# Mutating a nanobody against a Hymenobacter thioredoxin domain

The target was a thioredoxin domain-containing protein from Hymenobacter, possibly a single domain of it: MKIIDTNDEGLRTLIHDYPRVLAKFTSSNCPICELLAPPFERFALDTTYQTTAFLRLDASENPVARKMMDTKVAPFFVSYCRGQLVECDTLRTEEEVLQMLRQLQGCTDTAAVPV

The starting nanobody, numbered sequentially rather than by an antibody scheme, was: QVQLQESGGGLVQAGGSLRLSCAASGSPVSERAVTWYRQAPGKQREWVATMFPGGYTEYASSVEGRFTLSRDNAKNTVYLQMNSLKPEDTAVYYCNLHERFRQYWGQGTQVTVSS

Here is the predicted structure of the unmutated complex.
Amino acid sequence: MKIIDTNDEGLRTLIHDYPRVLAKFTSSNCPICELLAPPFERFALDTTYQTTAFLRLDASENPVARKMMDTKVAPFFVSYCRGQLVECDTLRTEEEVLQMLRQLQGCTDTAAVPV
Amino acid sequence: QVQLQESGGGLVQAGGSLRLSCAASGSPVSERAVTWYRQAPGKQREWVATMFPGGYTEYASSVEGRFTLSRDNAKNTVYLQMNSLKPEDTAVYYCNLHERFRQYWGQGTQVTVSS
Repeated sequence: MKIIDTNDEGLRTLIHDYPRVLAKFTSSNCPICELLAPPFERFALDTTYQTTAFLRLDASENPVARKMMDTKVAPFFVSYCRGQLVECDTLRTEEEVLQMLRQLQGCTDTAAVPV
Repeated sequence: QVQLQESGGGLVQAGGSLRLSCAASGSPVSERAVTWYRQAPGKQREWVATMFPGGYTEYASSVEGRFTLSRDNAKNTVYLQMNSLKPEDTAVYYCNLHERFRQYWGQGTQVTVSS
């Protein structure tokens, strides 16, 4: 699936339109954002993740994305399963992105509630 | 070791208010997403609200406008203010802290709303 460049409003809509969403928040002057751009595109095109929407937002232009990050630096990743947050953090390596994708691949509508 | 403890539940009349607390140790609530879920007897767990590290909040449509998240970083605690309570809000409320690759759960606090 092609990467979807979007904004704060689009993010709110898209997390409900797809079973799984991985969003990457970028900023200007972000070498790690550039480093992770090729593997992010490669994962989006990988059929293993064909039901996952891959989103990209420029945090400098998107106040809600900025507020989700707080003081954390780009690239900041946020994963959603059917509109509910699974994980969010700054990731620095291709392997960390892959780990978040694997976690997302295994998610259901609900996490197990402790008994 | 991340540990979470919910408190503030109880019995309240419809239209009343309660404030739940989720006190965390072992991880700063300001650096991780914290989510409230609830589960009524015989029902599936329901997402209620999430606070992101930067303070951005998301709410389920069933509670938006009535429930408000806040936090006190010095006490490492997230609060759920529940106003205009309805009998259908009756449930055990759980807080959850989103750590990379793990989620941590409290034991839950019972909220009972009488008509």

All structures and changes in binding described here were computed, and none was measured.

1. The first design, G54P/E99R, was compared with the starting nanobody, which served as the initial reference (the best design so far). G54 in CDR2 grazed the target's K67, M68 and D70, while E99 in CDR3 lightly touched its E87. The predicted effect was strongly negative, and no reliable complex emerged. Proline may have forced an unsuitable bend on the loop, though the charge reversal could also have been responsible.

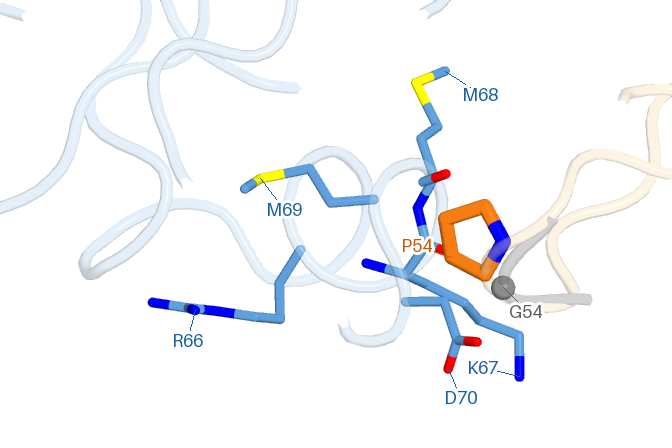
G54P laid onto the earlier pose near target residues R66 to D70, with the old side chain gray, the new one orange and the target blue. In every panel, a dashed line is a polar contact in that particular model; the text counts only contacts that most of the models share.

2. Y56L changed a CDR2 tyrosine that lay against V64, K67 and M68 on a target helix. It underperformed badly in silico, with no convincing binding mode. Leucine is hydrophobic too, but probably could not replace the reach and broad face of the aromatic ring.

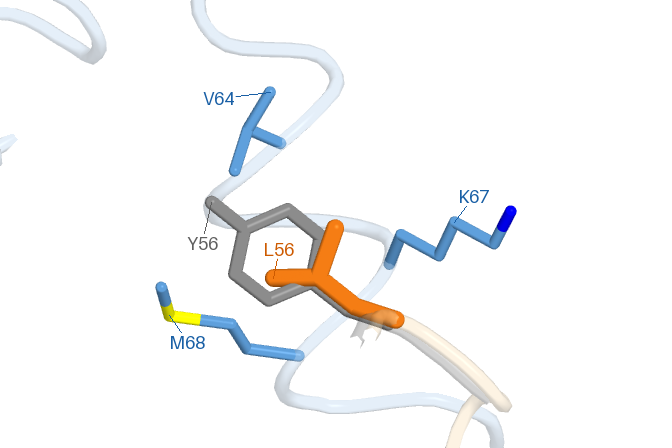
Y56L with target residues V64, K67 and M68.

3. H98E/R100K altered CDR3. H98 hydrogen-bonded to the backbone of target V86, and R100 formed salt bridges with the target's D89 and E96 plus a hydrogen bond to its T90 backbone. The pair was predicted to be very harmful, leaving the nanobody's placement uncertain. Lysine preserved a positive charge, whereas glutamate added a negative one near target E87, making repulsion a plausible cause.

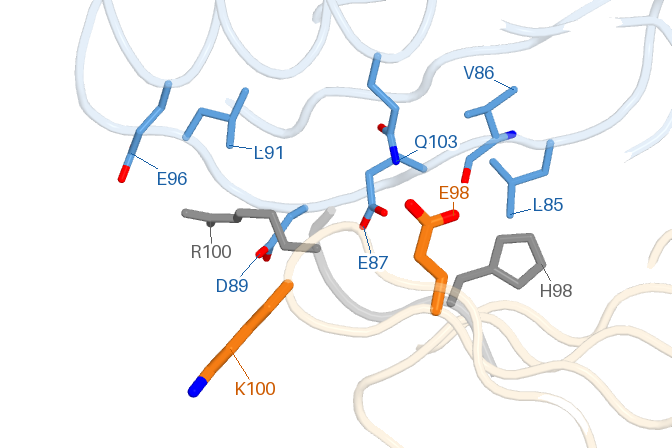
H98E/R100K laid onto the earlier pose, with target residues including V86, E87, D89 and E96.

4. H98R replaced the same histidine, the partner of the target's V86 backbone, on its own. This design outperformed the reference in silico and took its place. Arginine kept the hydrogen bond and also packed against V86. A long hydrogen-bond donor with a positive charge likely suited this strand, with its acidic E87.

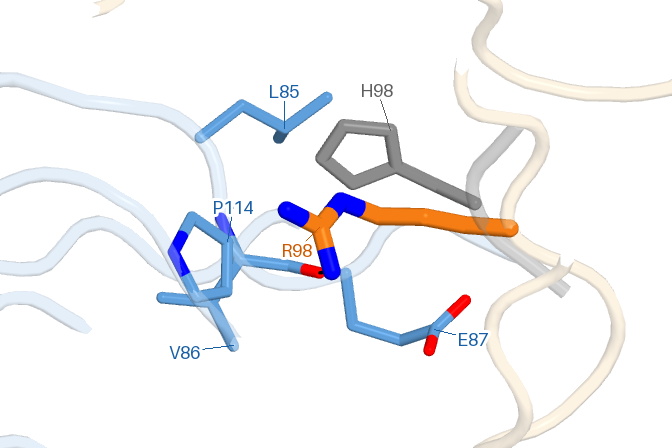
H98R with target residues L85, V86, E87 and P114.

5. In F52I/G54E, both mutations fell in CDR2. F52 sat in a hydrophobic patch formed by the target's M68, V78, L85 and C88, and G54 skimmed the nearby K67, M68 and D70. The change was predicted to weaken binding. I52 reached only L85 and C88, and the nanobody shifted. E54 gained a salt bridge to target K72 and packed against M69, D70 and F76, but R98 lost its hydrogen bond to target V86. The gains apparently did not make up for the losses.

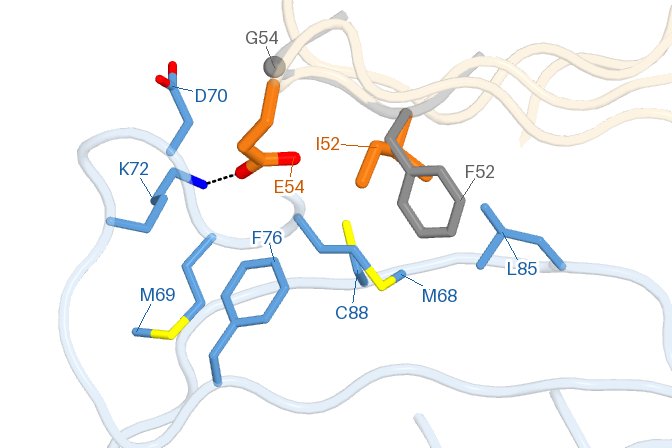
F52I/G54E, with the old binder laid onto the new pose, near target residues including M68, K72, L85 and C88.

6. E31D/Q103F shortened a CDR1 residue whose backbone hydrogen-bonded to target K72 and replaced a CDR3 glutamine that had no stable target contact. The predicted effect was negative. F103 packed against the target's P114, but D31 only brushed K72. Losing the hydrogen bond may have cost more than the ring added.

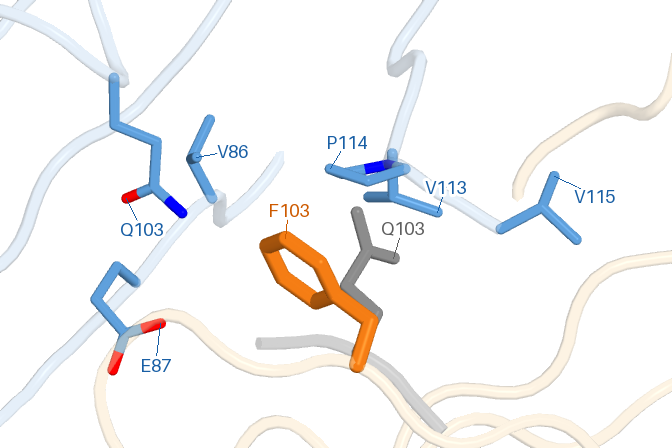
Q103F with target residues including V113, P114 and V115.

7. E58S/R100G trimmed two charged side chains. E58 in CDR2 packed against target Y80 and hydrogen-bonded to it, while R100 still engaged the target's D89, E96 and T90. The design fell far short of the reference in silico and could not be placed with confidence. Serine was probably too short to do the glutamate's job, and glycine may have loosened CDR3.

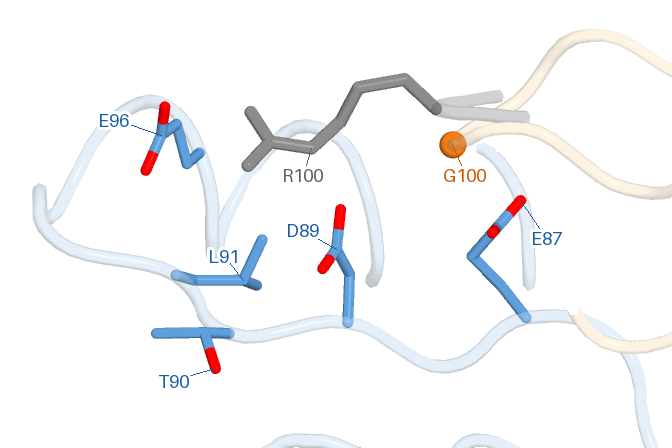
R100G laid onto the earlier pose, with target residues including D89, T90 and E96.

8. Next came A33Y/Y56F. A33 in CDR1 lay at the edge of the target's L85 and C88. Y56 packed against the target helix at V64, K67 and M68 and, in this reference, also hydrogen-bonded to target R12. Binding was predicted to weaken sharply, with no dependable pose. Tyrosine may have been too bulky at 33, and phenylalanine lacks the hydroxyl at 56; their effects could not be separated.

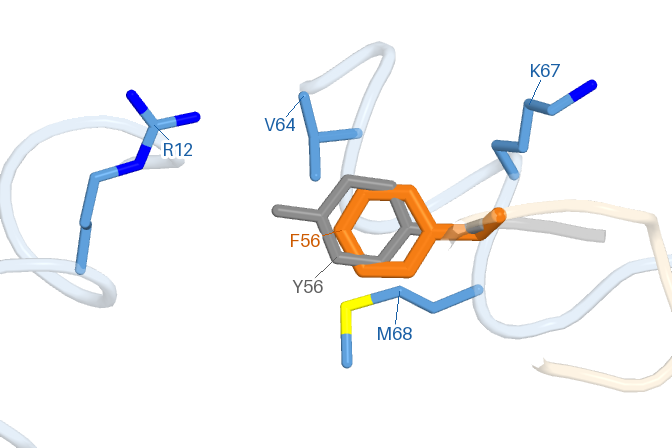
Y56F with target residues R12, V64, K67 and M68.

9. T50S/Q103I changed a CDR2 threonine that only grazed target L85, along with the nanobody's unengaged Q103. The combination was predicted to be helpful and became the reference, retaining H98R. S50 and A33 now packed against L85, and I103 met V115 at the target's C-terminus, although R100 lost its hydrogen bond to target T90. Removing a methyl group may have let the nanobody settle closer, or the new hydrophobic contact may have mattered more.

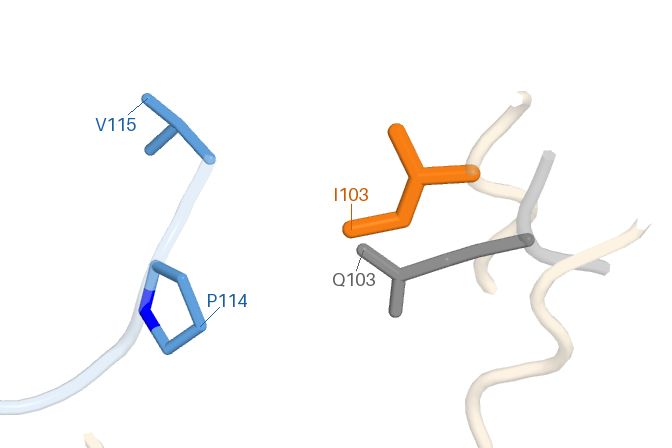
Q103I with target residues P114 and V115.

10. P53N/E58M replaced a CDR2 proline resting on target C88 and the glutamate paired with target Y80. This design underperformed by a wide margin in silico, and its binding mode was unresolved. Methionine is long enough to pack but is a poor hydrogen-bond acceptor, and losing the proline may have relaxed the loop.

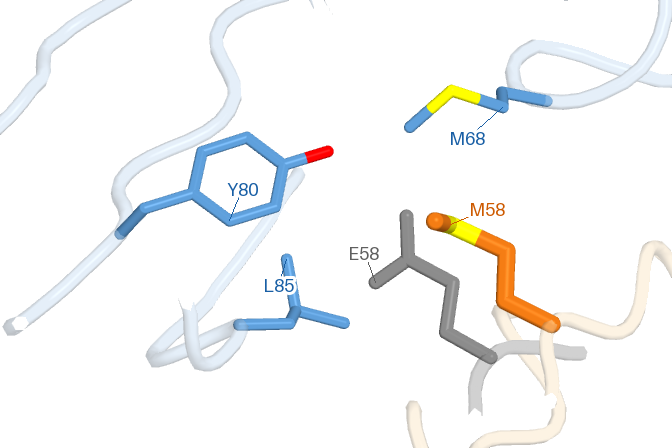
E58M with target residues M68, Y80 and L85.

11. F52L/R98T shrank the phenylalanine in the target's M68/V78/L85/C88 patch and the arginine that hydrogen-bonded to the target's V86 backbone and packed against its V86, E87 and Q103. The predicted effect was large and negative. Much of the interface survived, and framework Y37 even gained a hydrogen bond to target Q84. However, L52 missed V78, T98 kept its hydrogen bond but no longer reached target Q103, and S50 came off L85. The shorter side chains probably filled the interface less completely.

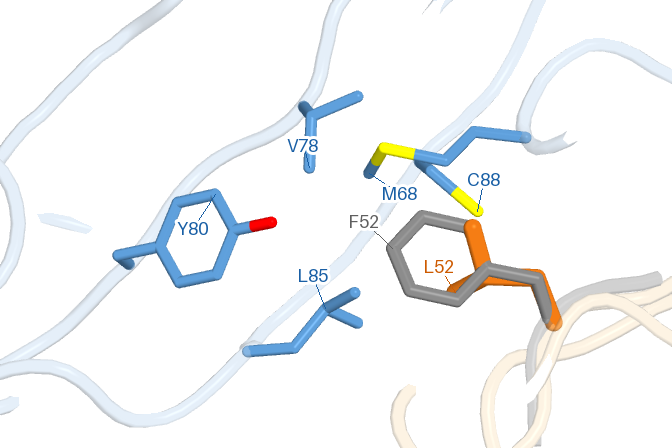
F52L with target residues M68, V78, Y80, L85 and C88.

12. F52A/Y56R exchanged both CDR2 aromatics, one covering the target's hydrophobic patch and the other its V64, K67 and M68. It was predicted to be severely harmful, and no credible complex was found. Alanine would leave the patch largely uncovered, while arginine would bring positive charge toward the target's R12 and K67.

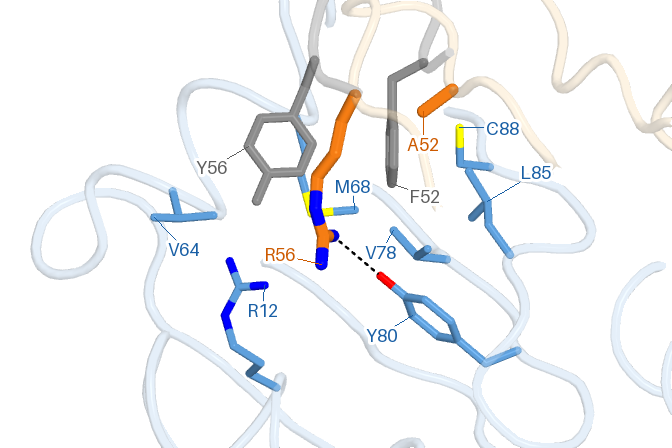
F52A/Y56R with target residues including R12, V64, M68, V78 and L85.

13. P28K/R100N involved a CDR1 proline and a CDR3 arginine, neither in steady contact with the target in the current reference. The pair was predicted to strengthen binding and was carried forward as the new reference. Neither new residue made a lasting contact either. Elsewhere, R32 formed a salt bridge with target D89, G54 made a backbone-to-backbone hydrogen bond with target M68, and F101 packed against target E96, while A33 eased off L85. Any benefit was presumably indirect, perhaps through loop shape, and could not be assigned to one mutation.

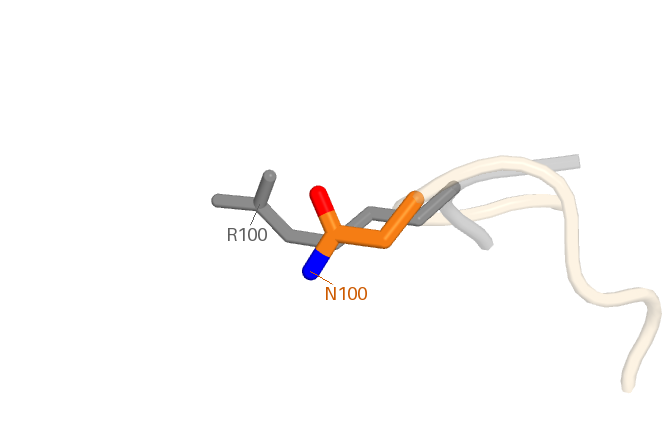
R100N, with no target residue close enough to be drawn.

14. R32H/Y56F changed the CDR1 arginine that paired with target D89, despite lying near the like-charged K72, and the tyrosine on the target's V64, K67 and M68. In silico it underperformed heavily. F56 kept the tyrosine's packing, but H32 made no stable contact. G54 lost its hydrogen bond, and F101 moved from target E96 to E87. The missing salt bridge was a likely contributor, though the missing hydroxyl could not be ruled out.

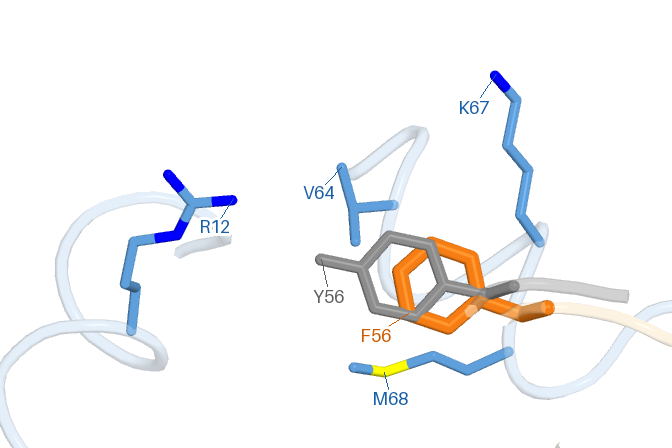
Y56F with target residues R12, V64, K67 and M68.

15. F52G/G54L removed the ring from the target's hydrophobic patch and added a side chain to the glycine whose backbone bonded to target M68. The predicted effect was strongly negative, with no trustworthy pose. The patch would have been left bare, and leucine may have obstructed the close approach of the backbones.

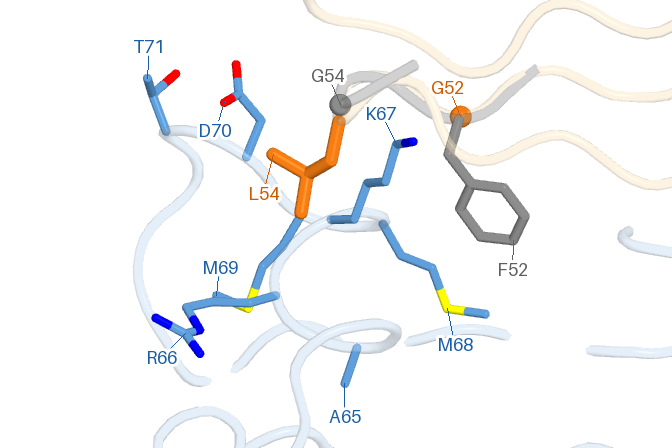
F52G/G54L laid onto the earlier pose, with target residues A65 to T71.

16. A33K lengthened the alanine that lightly touched the target's L85 and C88. It was predicted to be very harmful. The nanobody adopted a different pose, in which K33 packed against target H16 and hydrogen-bonded to it and to the R82 backbone. A long, charged side chain probably could not fit beside the hydrophobic patch in the original arrangement.

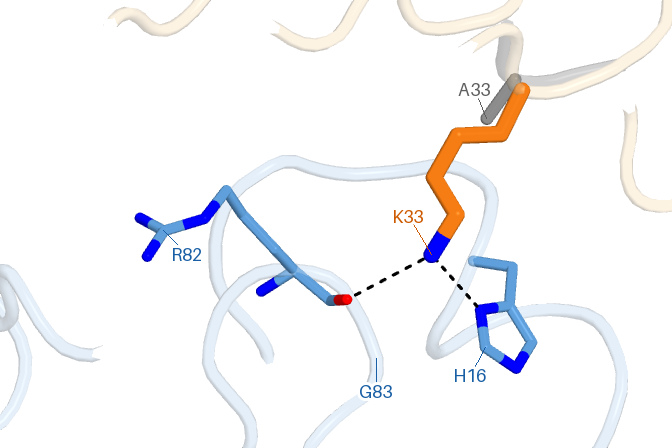
A33K, with the old binder laid onto the new pose, near target residues H16, R82 and G83.

17. R32W/P53Y put large aromatics in place of the arginine paired with target D89 and the proline on target C88. The design did far worse than the reference in silico and yielded no clear binding mode. Tryptophan cannot form the salt bridge, and either ring may have crowded the interface.

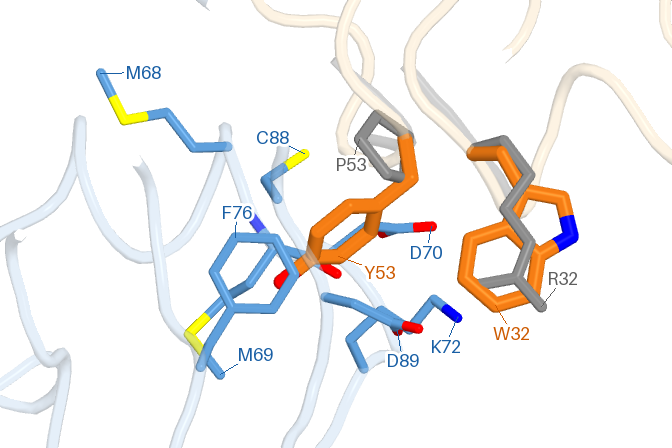
R32W/P53Y laid onto the earlier pose, with target residues including K72, F76, C88 and D89.

18. F52W/G55K enlarged both the phenylalanine in the target's hydrophobic patch and a CDR2 glycine that brushed target K67. It was predicted to weaken binding greatly, and the nanobody's position was uncertain. Tryptophan may have overfilled the patch, or lysine may have strained the turn and repelled K67.

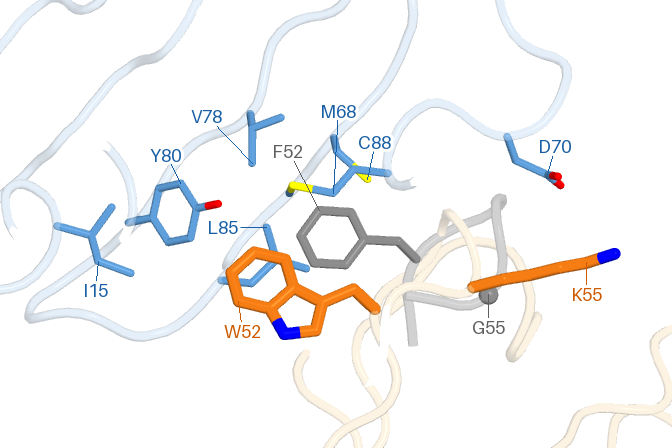
F52W/G55K with target residues including M68, D70, V78, L85 and C88.

19. E58V replaced the glutamate that packed against and hydrogen-bonded to target Y80 and now also formed a salt bridge with target R12. The predicted effect was severely negative, with no reliable pose. Valine can make neither polar interaction. As a lone mutation, it supported the inference that losing this carboxylate had also hurt the E58S and E58M designs.

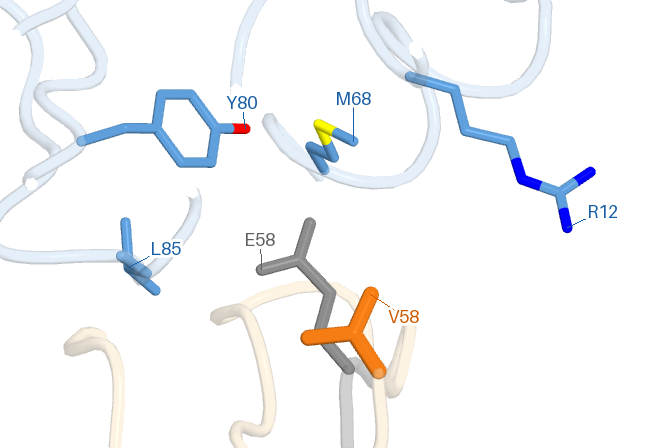
E58V with target residues R12, M68, Y80 and L85.

The best design overall was design 13, carrying P28K/T50S/H98R/R100N/Q103I. It far outperformed the starting nanobody in silico, and its interface was predicted with confidence. Its sequence was: QVQLQESGGGLVQAGGSLRLSCAASGSKVSERAVTWYRQAPGKQREWVASMFPGGYTEYASSVEGRFTLSRDNAKNTVYLQMNSLKPEDTAVYYCNLRENFRIYWGQGTQVTVSS

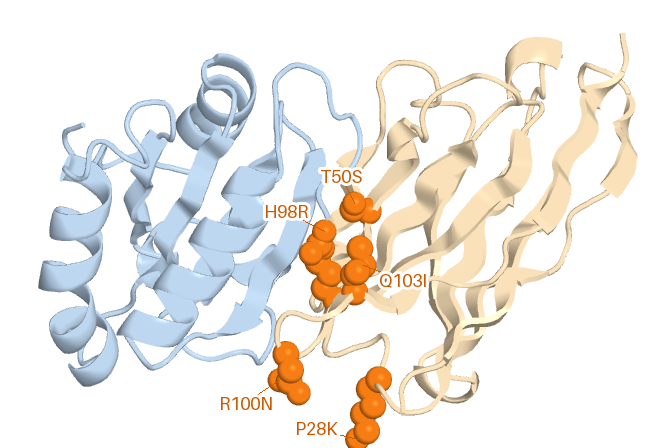
The final complex, with the target pale blue, the nanobody pale orange and the side chains that differ from the start as orange spheres.

For this target, the predictions favored a largely conserved CDR2: phenylalanine at 52 on the target's M68, V78, L85 and C88, tyrosine at 56 along its V64, K67 and M68, and glutamate at 58 facing its R12 and Y80. Compact residues surrounded these anchors, namely A33, S50, P53, G54 and G55. The evidence was most direct at 33, 56 and 58, where lone substitutions were tested; F52 was only ever changed alongside another residue.

Around that core, the predictions favored arginine at 98 against the target's V86 and E87 and, less certainly, arginine at 32 for its D89. The nanobody's F101 packed on the target helix from E96 to Q103, while framework Y37, R45 and W105 met target V113 and W47 met Q84, though none of these was varied. Isoleucine at 103 and asparagine at 100 were accepted as parts of pairs, and position 100 did not need to keep its original salt bridges. The changes to avoid, by these predictions, were resizing the ring at 52, replacing the tyrosine at 56, removing the acid at 58, and adding bulk or charge at 33 or in the CDR2 turn.